User: How can a binder cover an exposed strand edge, with backbone groups that need hydrogen bonds and greasy side chains next to polar ones? That is the problem posed by this site on an archaeal AsnC/Lrp transcription regulator ligand binding domain-containing protein.

Target sequence: MVRGHILITTAPGEMRDIRERIESLSNIKSVEMVTGPYDLIAQAEAEDLSTLTSTVLDNIRHITGVLDTTTCVVIE

Starting minibinder, 77 residues: SSYLVELEPKSEEAAENMAEKVAKAFGISEELVEALLNENGGPVLPIVVEGEDAEESIRRKAEELKEDFNVTITKLN

Predicted complex (target, then binder):
């Protein structure tokens, strides 16, 4: 089981719609608006890193208005 | 609290040794670090650290790494 954060930048004015779309995806536990160089952070859990990255590529990147994604592993 | 740590190698040598040095500092496998670099396309490696003592833990690790890496720390929440 791998916990990851997916850092997302969005087109202007689309952040709330994109947040709602991502929140409904499998493996996504929550999506929050954040400060810093990104607009949204999606908290995800998957069986392994390969599954986590597949979720980013197949589901999030195909959402209109998502400009960039970065996948981070979470360390406690 | 959650913090984004971005590690940028200062030299090509640091970039080549990044997986070993970062894995040791953060207590994770080199294989995982290499996979993250490949997924994100390097050379900047982003890691999220969570916990009550996350900021202090990150600053200690940054001291270990600052000779080879520029370390940027951003609070996410």
């Amino acid at each position: 089981m791998v916990r990851g954060h997916i850092l997302i930048t969005t087109a202007p004015g689309e952040m709330r719609d994109i947040r709602e779309r991502i929140e409904s995806l499998s493996n996504i536990k929550s999506v929050e608006m954040v400060t810093g160089p990104y607009d949204l952070i999606a908290q995800a859990e998957a069986e392994d890193l390969s599954t986590l990255t597949s979720t980013v590529l197949d589901n999030i990147r195909h959402i209109t208005g998502v400009l960039d994604t970065t996948t981070c592993v979470v360390i406690e | 609290s959650s913090y984004l740590v971005e590690l940028e190698p200062k030299s090509e040598e640091a970039a080549e040794n990044m997986a070993e040095k970062v894995a040791k500092a953060f207590g994770i496998s080199e294989e995982l670090v290499e996979a993250l670099l490949n997924e994100n396309g390097g050379p900047v490696l982003p890691i999220v650290v969570e916990g009550e003592d996350a900021e202090e833990s990150i600053r200690r690790k940054a001291e270990e790494l600052k000779e080879d890496f520029n370390v940027t720390i951003t609070k996410l929440n």

Reply: The binder pairs its second strand with that edge and lays its second helix against a target helix. All structures and binding changes here are computed predictions, not observations.

User: Binder V49, on the second strand, only grazes target I75. Does V49->E undermine binding?

Reply: No, the mutant is predicted to keep pace. Glutamate also just grazes I75, so the position probably contributes little. The parent sequence, meaning the best design so far, stays unchanged.

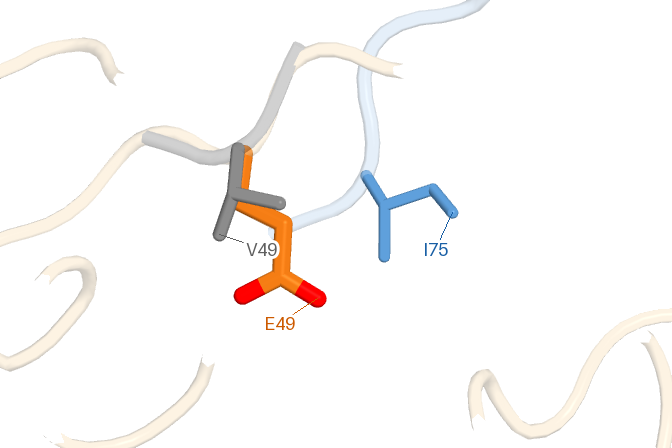
V49->E beside target I75, with the old side chain gray, the new one orange and target residues blue. Throughout, dashed lines are the polar contacts of just the one model drawn; a bond that most other predictions lack is treated as absent in the text.

User: Binder I47 rests on target I75, while V48 contacts target H5, C72 and V74 and forms backbone hydrogen bonds with V73 and I75. True or false: I47->R + V48->K binds about as well as the parent sequence?

Reply: False; predicted binding is far worse. The mutant cannot be placed reliably, so contacts offer no explanation, though burying two charges is plausibly costly.

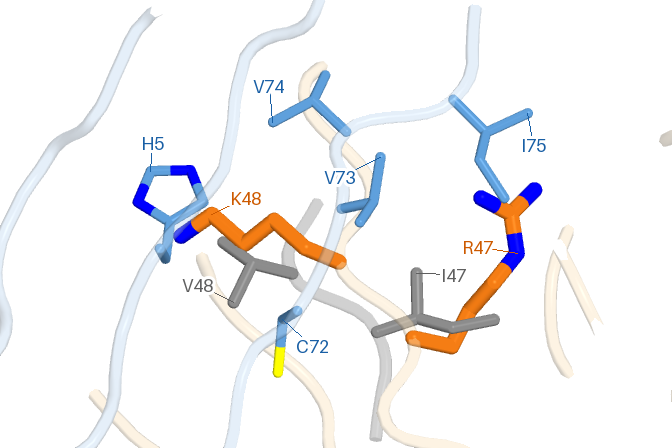
I47->R + V48->K with target H5, C72, V73, V74 and I75.

User: Binder L36, on the second helix, touches target L49 and V73. E50, on the pairing strand, forms a salt bridge with target R3 and hydrogen bonds with H5 and I75. What happens with L36->A + E50->D?

Reply: Predicted affinity holds steady, and neither edit is kept. A36 hardly reaches the target, and D50 loses the salt bridge but retains the hydrogen bonds. New packing of binder L32 and A35 against target L49 may compensate.

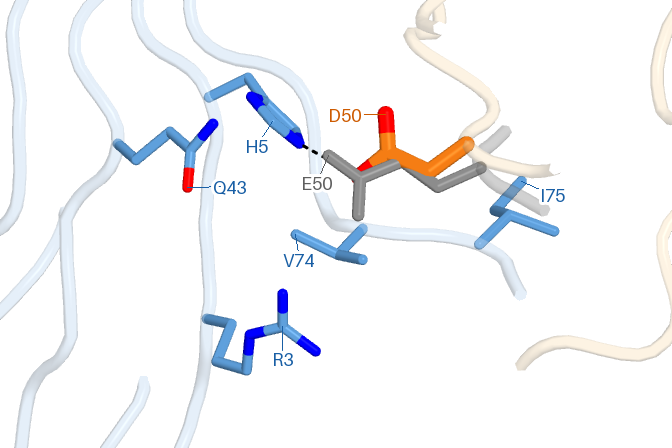
E50->D with target R3, H5, V74 and I75.

User: Binder E39, on the second helix, leans against target T53. How would a mutant carrying E39->V fare?

Reply: Likely better, and it becomes the parent sequence. Valine contacts target T53, V56, L57 and T71, a largely nonpolar patch that probably suits it better than a carboxylate.

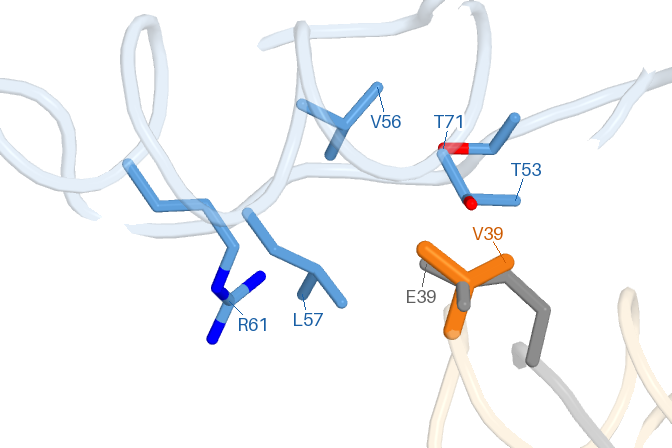
E39->V among target T53, V56, L57 and T71.

User: Does I47->S, at the binder strand residue covering target I75, undermine what the parent sequence does well?

Reply: Yes, severely, by prediction. Serine only skims the target strand, while binder I28 and L32 lose hold of target I75 and V73, respectively. Isoleucine seems to support a whole hydrophobic cluster.

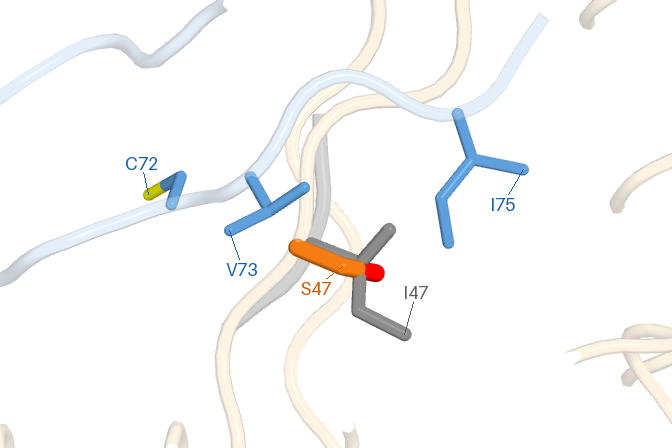
I47->S with target C72, V73 and I75.

User: On the binder's second helix, L32 touches target L49 and V73, and A35 touches L49. Is it true that L32->M + A35->E leaves binding about equal?

Reply: No; predicted binding is far better, and both edits carry forward. M32 keeps leucine's partners, while E35 lies along target L49, S50 and T53 and hydrogen-bonds to T53. That added reach may help, though this mutant cannot separate the edits.

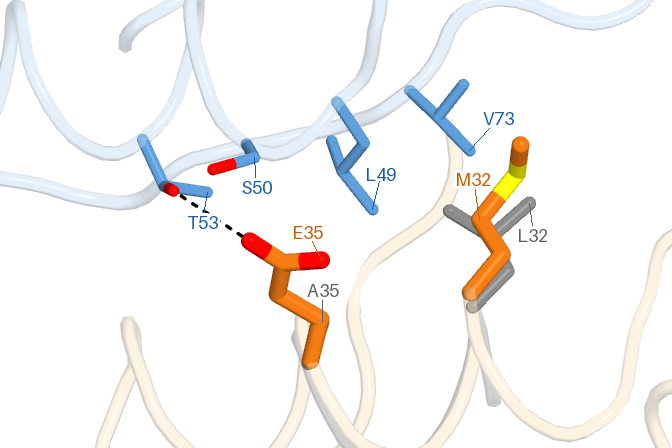
L32->M + A35->E with target L49, S50, T53 and V73.

User: What happens to affinity when E35->S replaces that glutamate lying along the target helix?

Reply: Computed affinity falls. Serine touches only target L49, apparently too short to bond with T53. This suggests the glutamate matters in its own right.

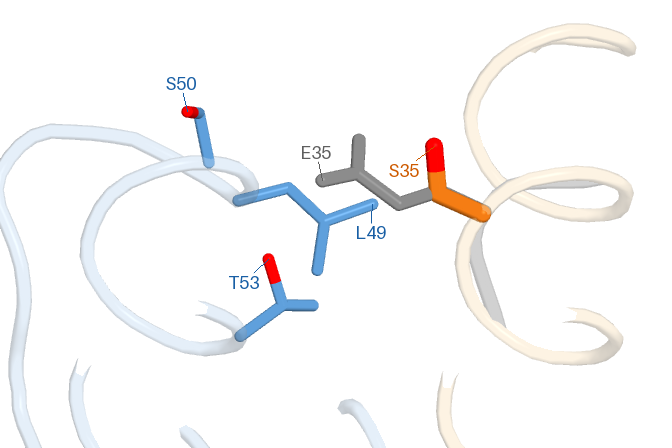
E35->S with target L49, S50 and T53.

User: Binder N40, on the second helix, sits against target T71 and hydrogen-bonds to its backbone. How would N40->Y fare?

Reply: Likely far worse. Tyrosine keeps both interactions, but binder M32 loses target L49 and V73, and binder E35 loses target S50. The bulky ring may shift how the helix sits.

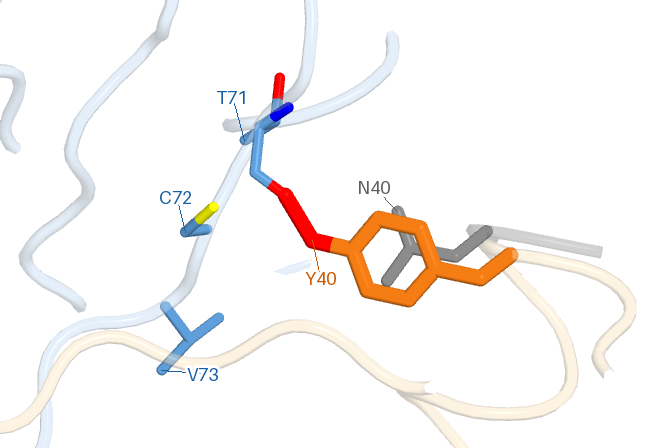
N40->Y near target T71, C72 and V73, with the old binder laid onto the new pose.

User: Binder V48 lies on target H5, C72 and V74, and E50 engages target R3, H5 and V74. Does V48->R + E50->D undermine binding?

Reply: Yes, the predicted loss is large. Backbone pairing survives and R48 hydrogen-bonds to target H5, but it leaves C72, and D50 loses those three partners. Since E50->D is tolerated in another combination, arginine is the likelier cause, though unproven.

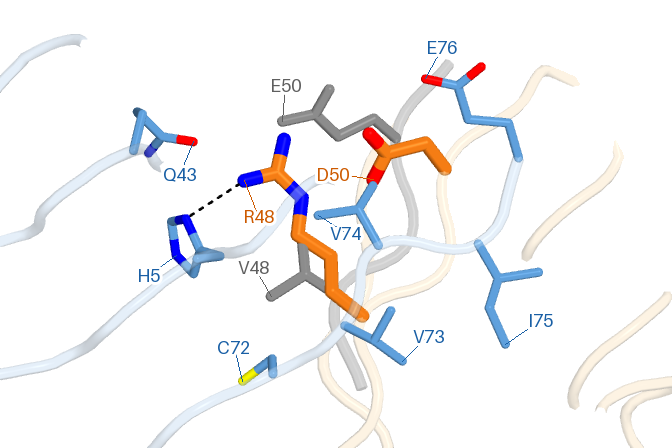
V48->R + E50->D with target H5, C72, V74, I75 and E76.

User: Binder V39 contacts target T53, L57 and T71, and I47 covers target I75. True or false: V39->S + I47->V matches the parent sequence?

Reply: False; modelled binding is far worse. V47 still meets target I75 and adds V73, whereas S39 scarcely touches its patch, and binder E35 loses its hydrogen bond. Lost packing at 39 is a plausible cause, but the edits are not separated.

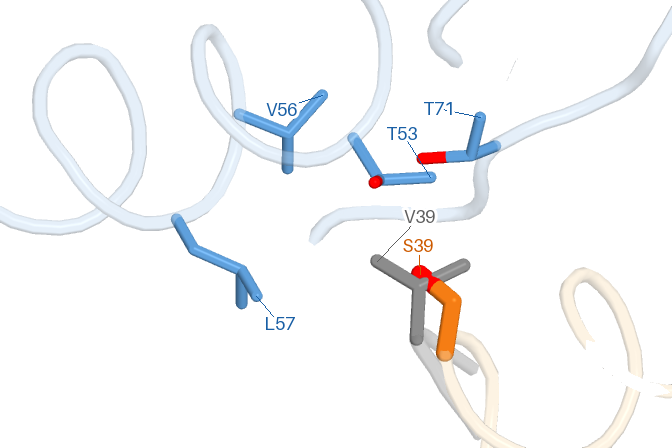
V39->S with target T53, V56, L57 and T71.

User: Binder E8, on the first strand, and N38, on the second helix, make no lasting target contact. What does E8->L + N38->R do to affinity?

Reply: Predicted affinity rises, and both edits join the parent sequence. L8 stays off the target and R38 only brushes target T53 and L57, so the contacts do not explain the gain.

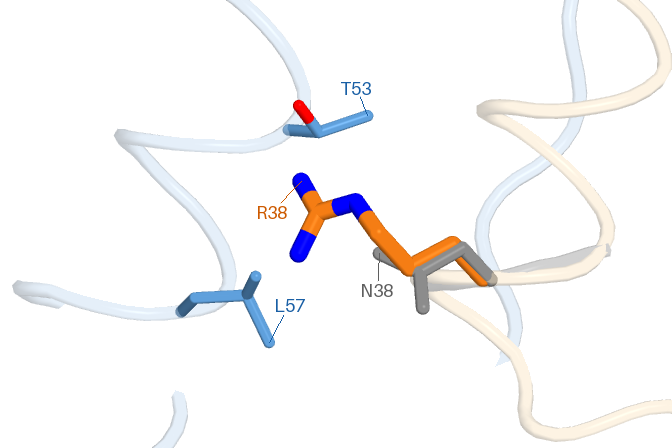
N38->R near target T53 and L57.

User: Were the binder to carry V48->L, enlarging the residue over target H5, C72 and V74, how would it fare?

Reply: Likely worse. Leucine preserves the backbone pairing but loses C72, and binder E50 loses its hydrogen bond to target H5. Valine's compact, beta-branched shape seems to matter beyond greasiness alone.

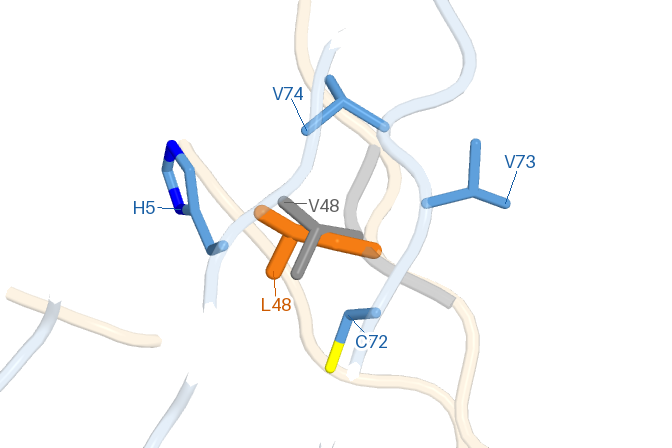
V48->L with target H5, C72, V73 and V74.

User: Binder M32 now touches target L49, and V39 covers target T53, L57 and T71. Does M32->W + V39->Q undermine that interface?

Reply: Yes, predicted binding drops sharply. W32 adds target V2 and V73, and Q39 hydrogen-bonds to T71 but leaves L57, while binder E35 and N40 lose some packing. The larger residues may unseat the helix despite their new contacts.

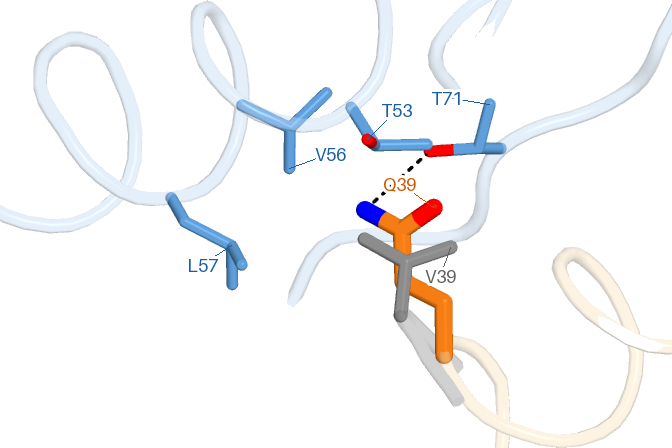
V39->Q with target T53, V56, L57 and T71.

User: Binder L36 contacts target L49 and V73, while R38 brushes the target helix. True or false: L36->V + R38->P binds about equally?

Reply: False; it is expected to bind far worse. V36 keeps both partners, but P38 makes no steady contact, and binder M32 and E35 lose target L49 and T53, respectively. Proline lacks a backbone amide hydrogen and may distort the helix.

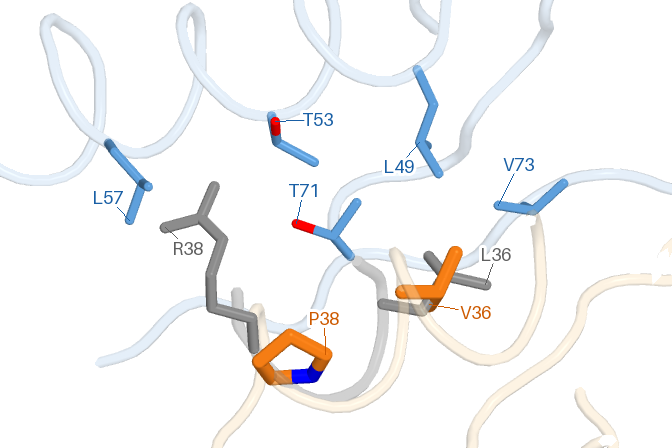
L36->V + R38->P with target L49, T53, L57, T71 and V73.

User: Binder K75, on the third strand, has no stable target partner. What happens with K75->R?

Reply: Computed affinity holds steady, and lysine stays. Arginine keeps the charge and also finds no partner, which probably explains the tie.

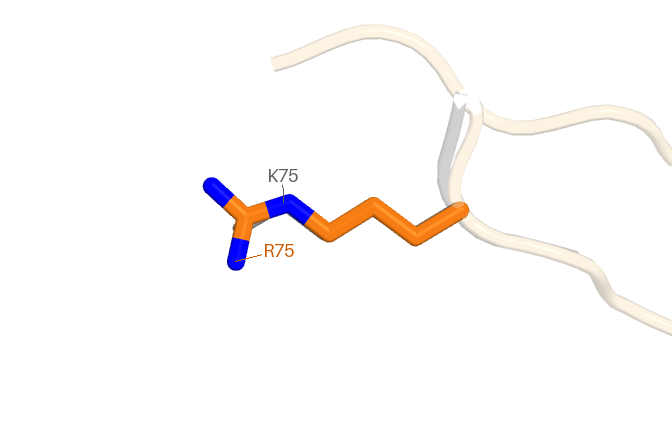
K75->R, with no target residue close enough to draw.

User: Binder K61, on the third helix, lies off the interface. How would K61->F fare?

Reply: Likely on par with the parent sequence, which is retained. Phenylalanine does not engage the target, and an added contact between binder I47 and target V73 seems to matter little.

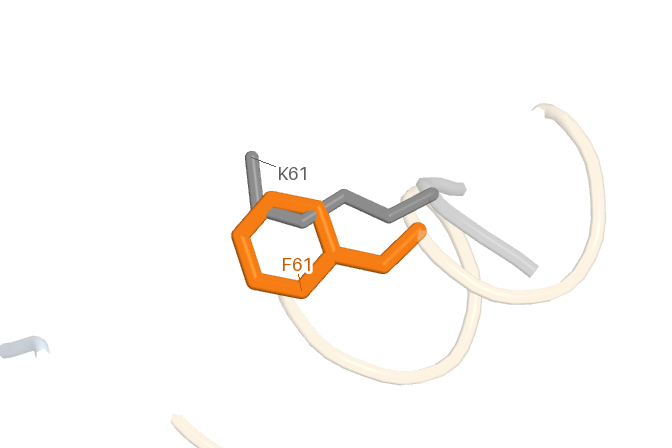
K61->F, with no target residue in range.

User: Binder D53 sits in a loop, clear of the target. Does D53->R undermine binding?

Reply: No, it keeps pace in the predictions and is not adopted. The reversed charge is presumably too distant to matter.

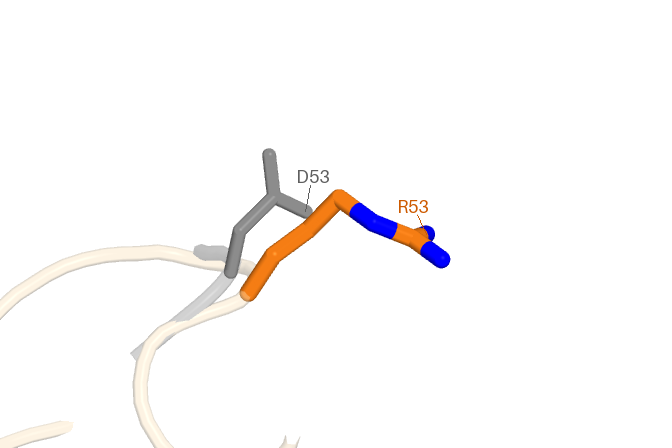
D53->R, with no target residue nearby to show.

User: Binder F26, on the first helix, touches target I75, while E35 contacts target L49 and hydrogen-bonds to T53. What happens to affinity with F26->L + E35->A?

Reply: Predicted affinity falls steeply. L26 still reaches I75, but A35 retains only L49. Losing T53 echoes the serine mutant at 35, though removing the aromatic ring may also cost something.

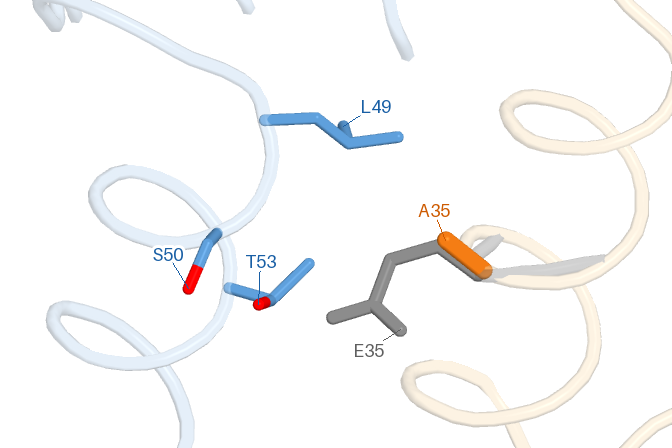
E35->A with target L49, S50 and T53.

User: Which design is best overall, and what does this target want?

Reply: The best carries E8->L + L32->M + A35->E + N38->R + E39->V. It is predicted to bind far better than the start, with a confidently modelled interface.

Final sequence: SSYLVELLPKSEEAAENMAEKVAKAFGISEEMVEELLRVNGGPVLPIVVEGEDAEESIRRKAEELKEDFNVTITKLN

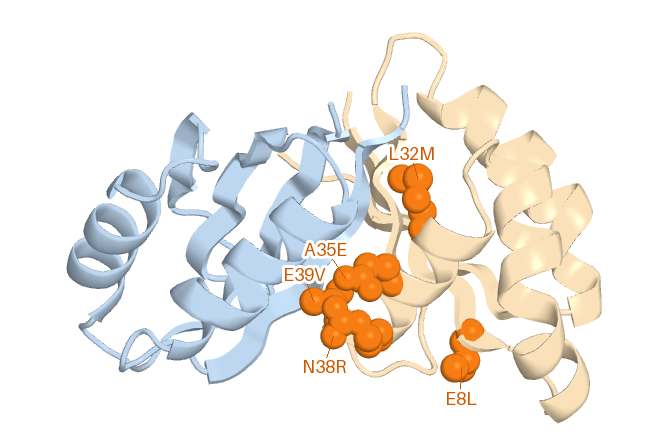
The final complex, with the target pale blue, the binder pale orange and side chains that differ from the start as orange spheres.

The predictions favor a binder strand whose positions 48 and 50 pair with the backbone of target V73 and I75. Compact valine suits 48, and hydrophobic I47 joins binder F26 and I28 around target I75. Binder E50 forms a salt bridge with target R3, though one mutant loses it without a net penalty.

On the binder's second helix, they favor a small nonpolar valine at 39, a glutamate at 35 long enough to hydrogen-bond to target T53, and asparagine over a bulky ring at 40. Binder M32 and L36 cover target L49. Binder L8 and R38 help as a pair for unclear reasons, while single edits at 49, 53, 61 and 75 change little.

They argue against polar or charged residues at binder positions 39, 47 and 48, although several of those come only in paired edits. They also discourage extra bulk at 40 or 48, a short side chain at 35, and probably proline within the contact helix.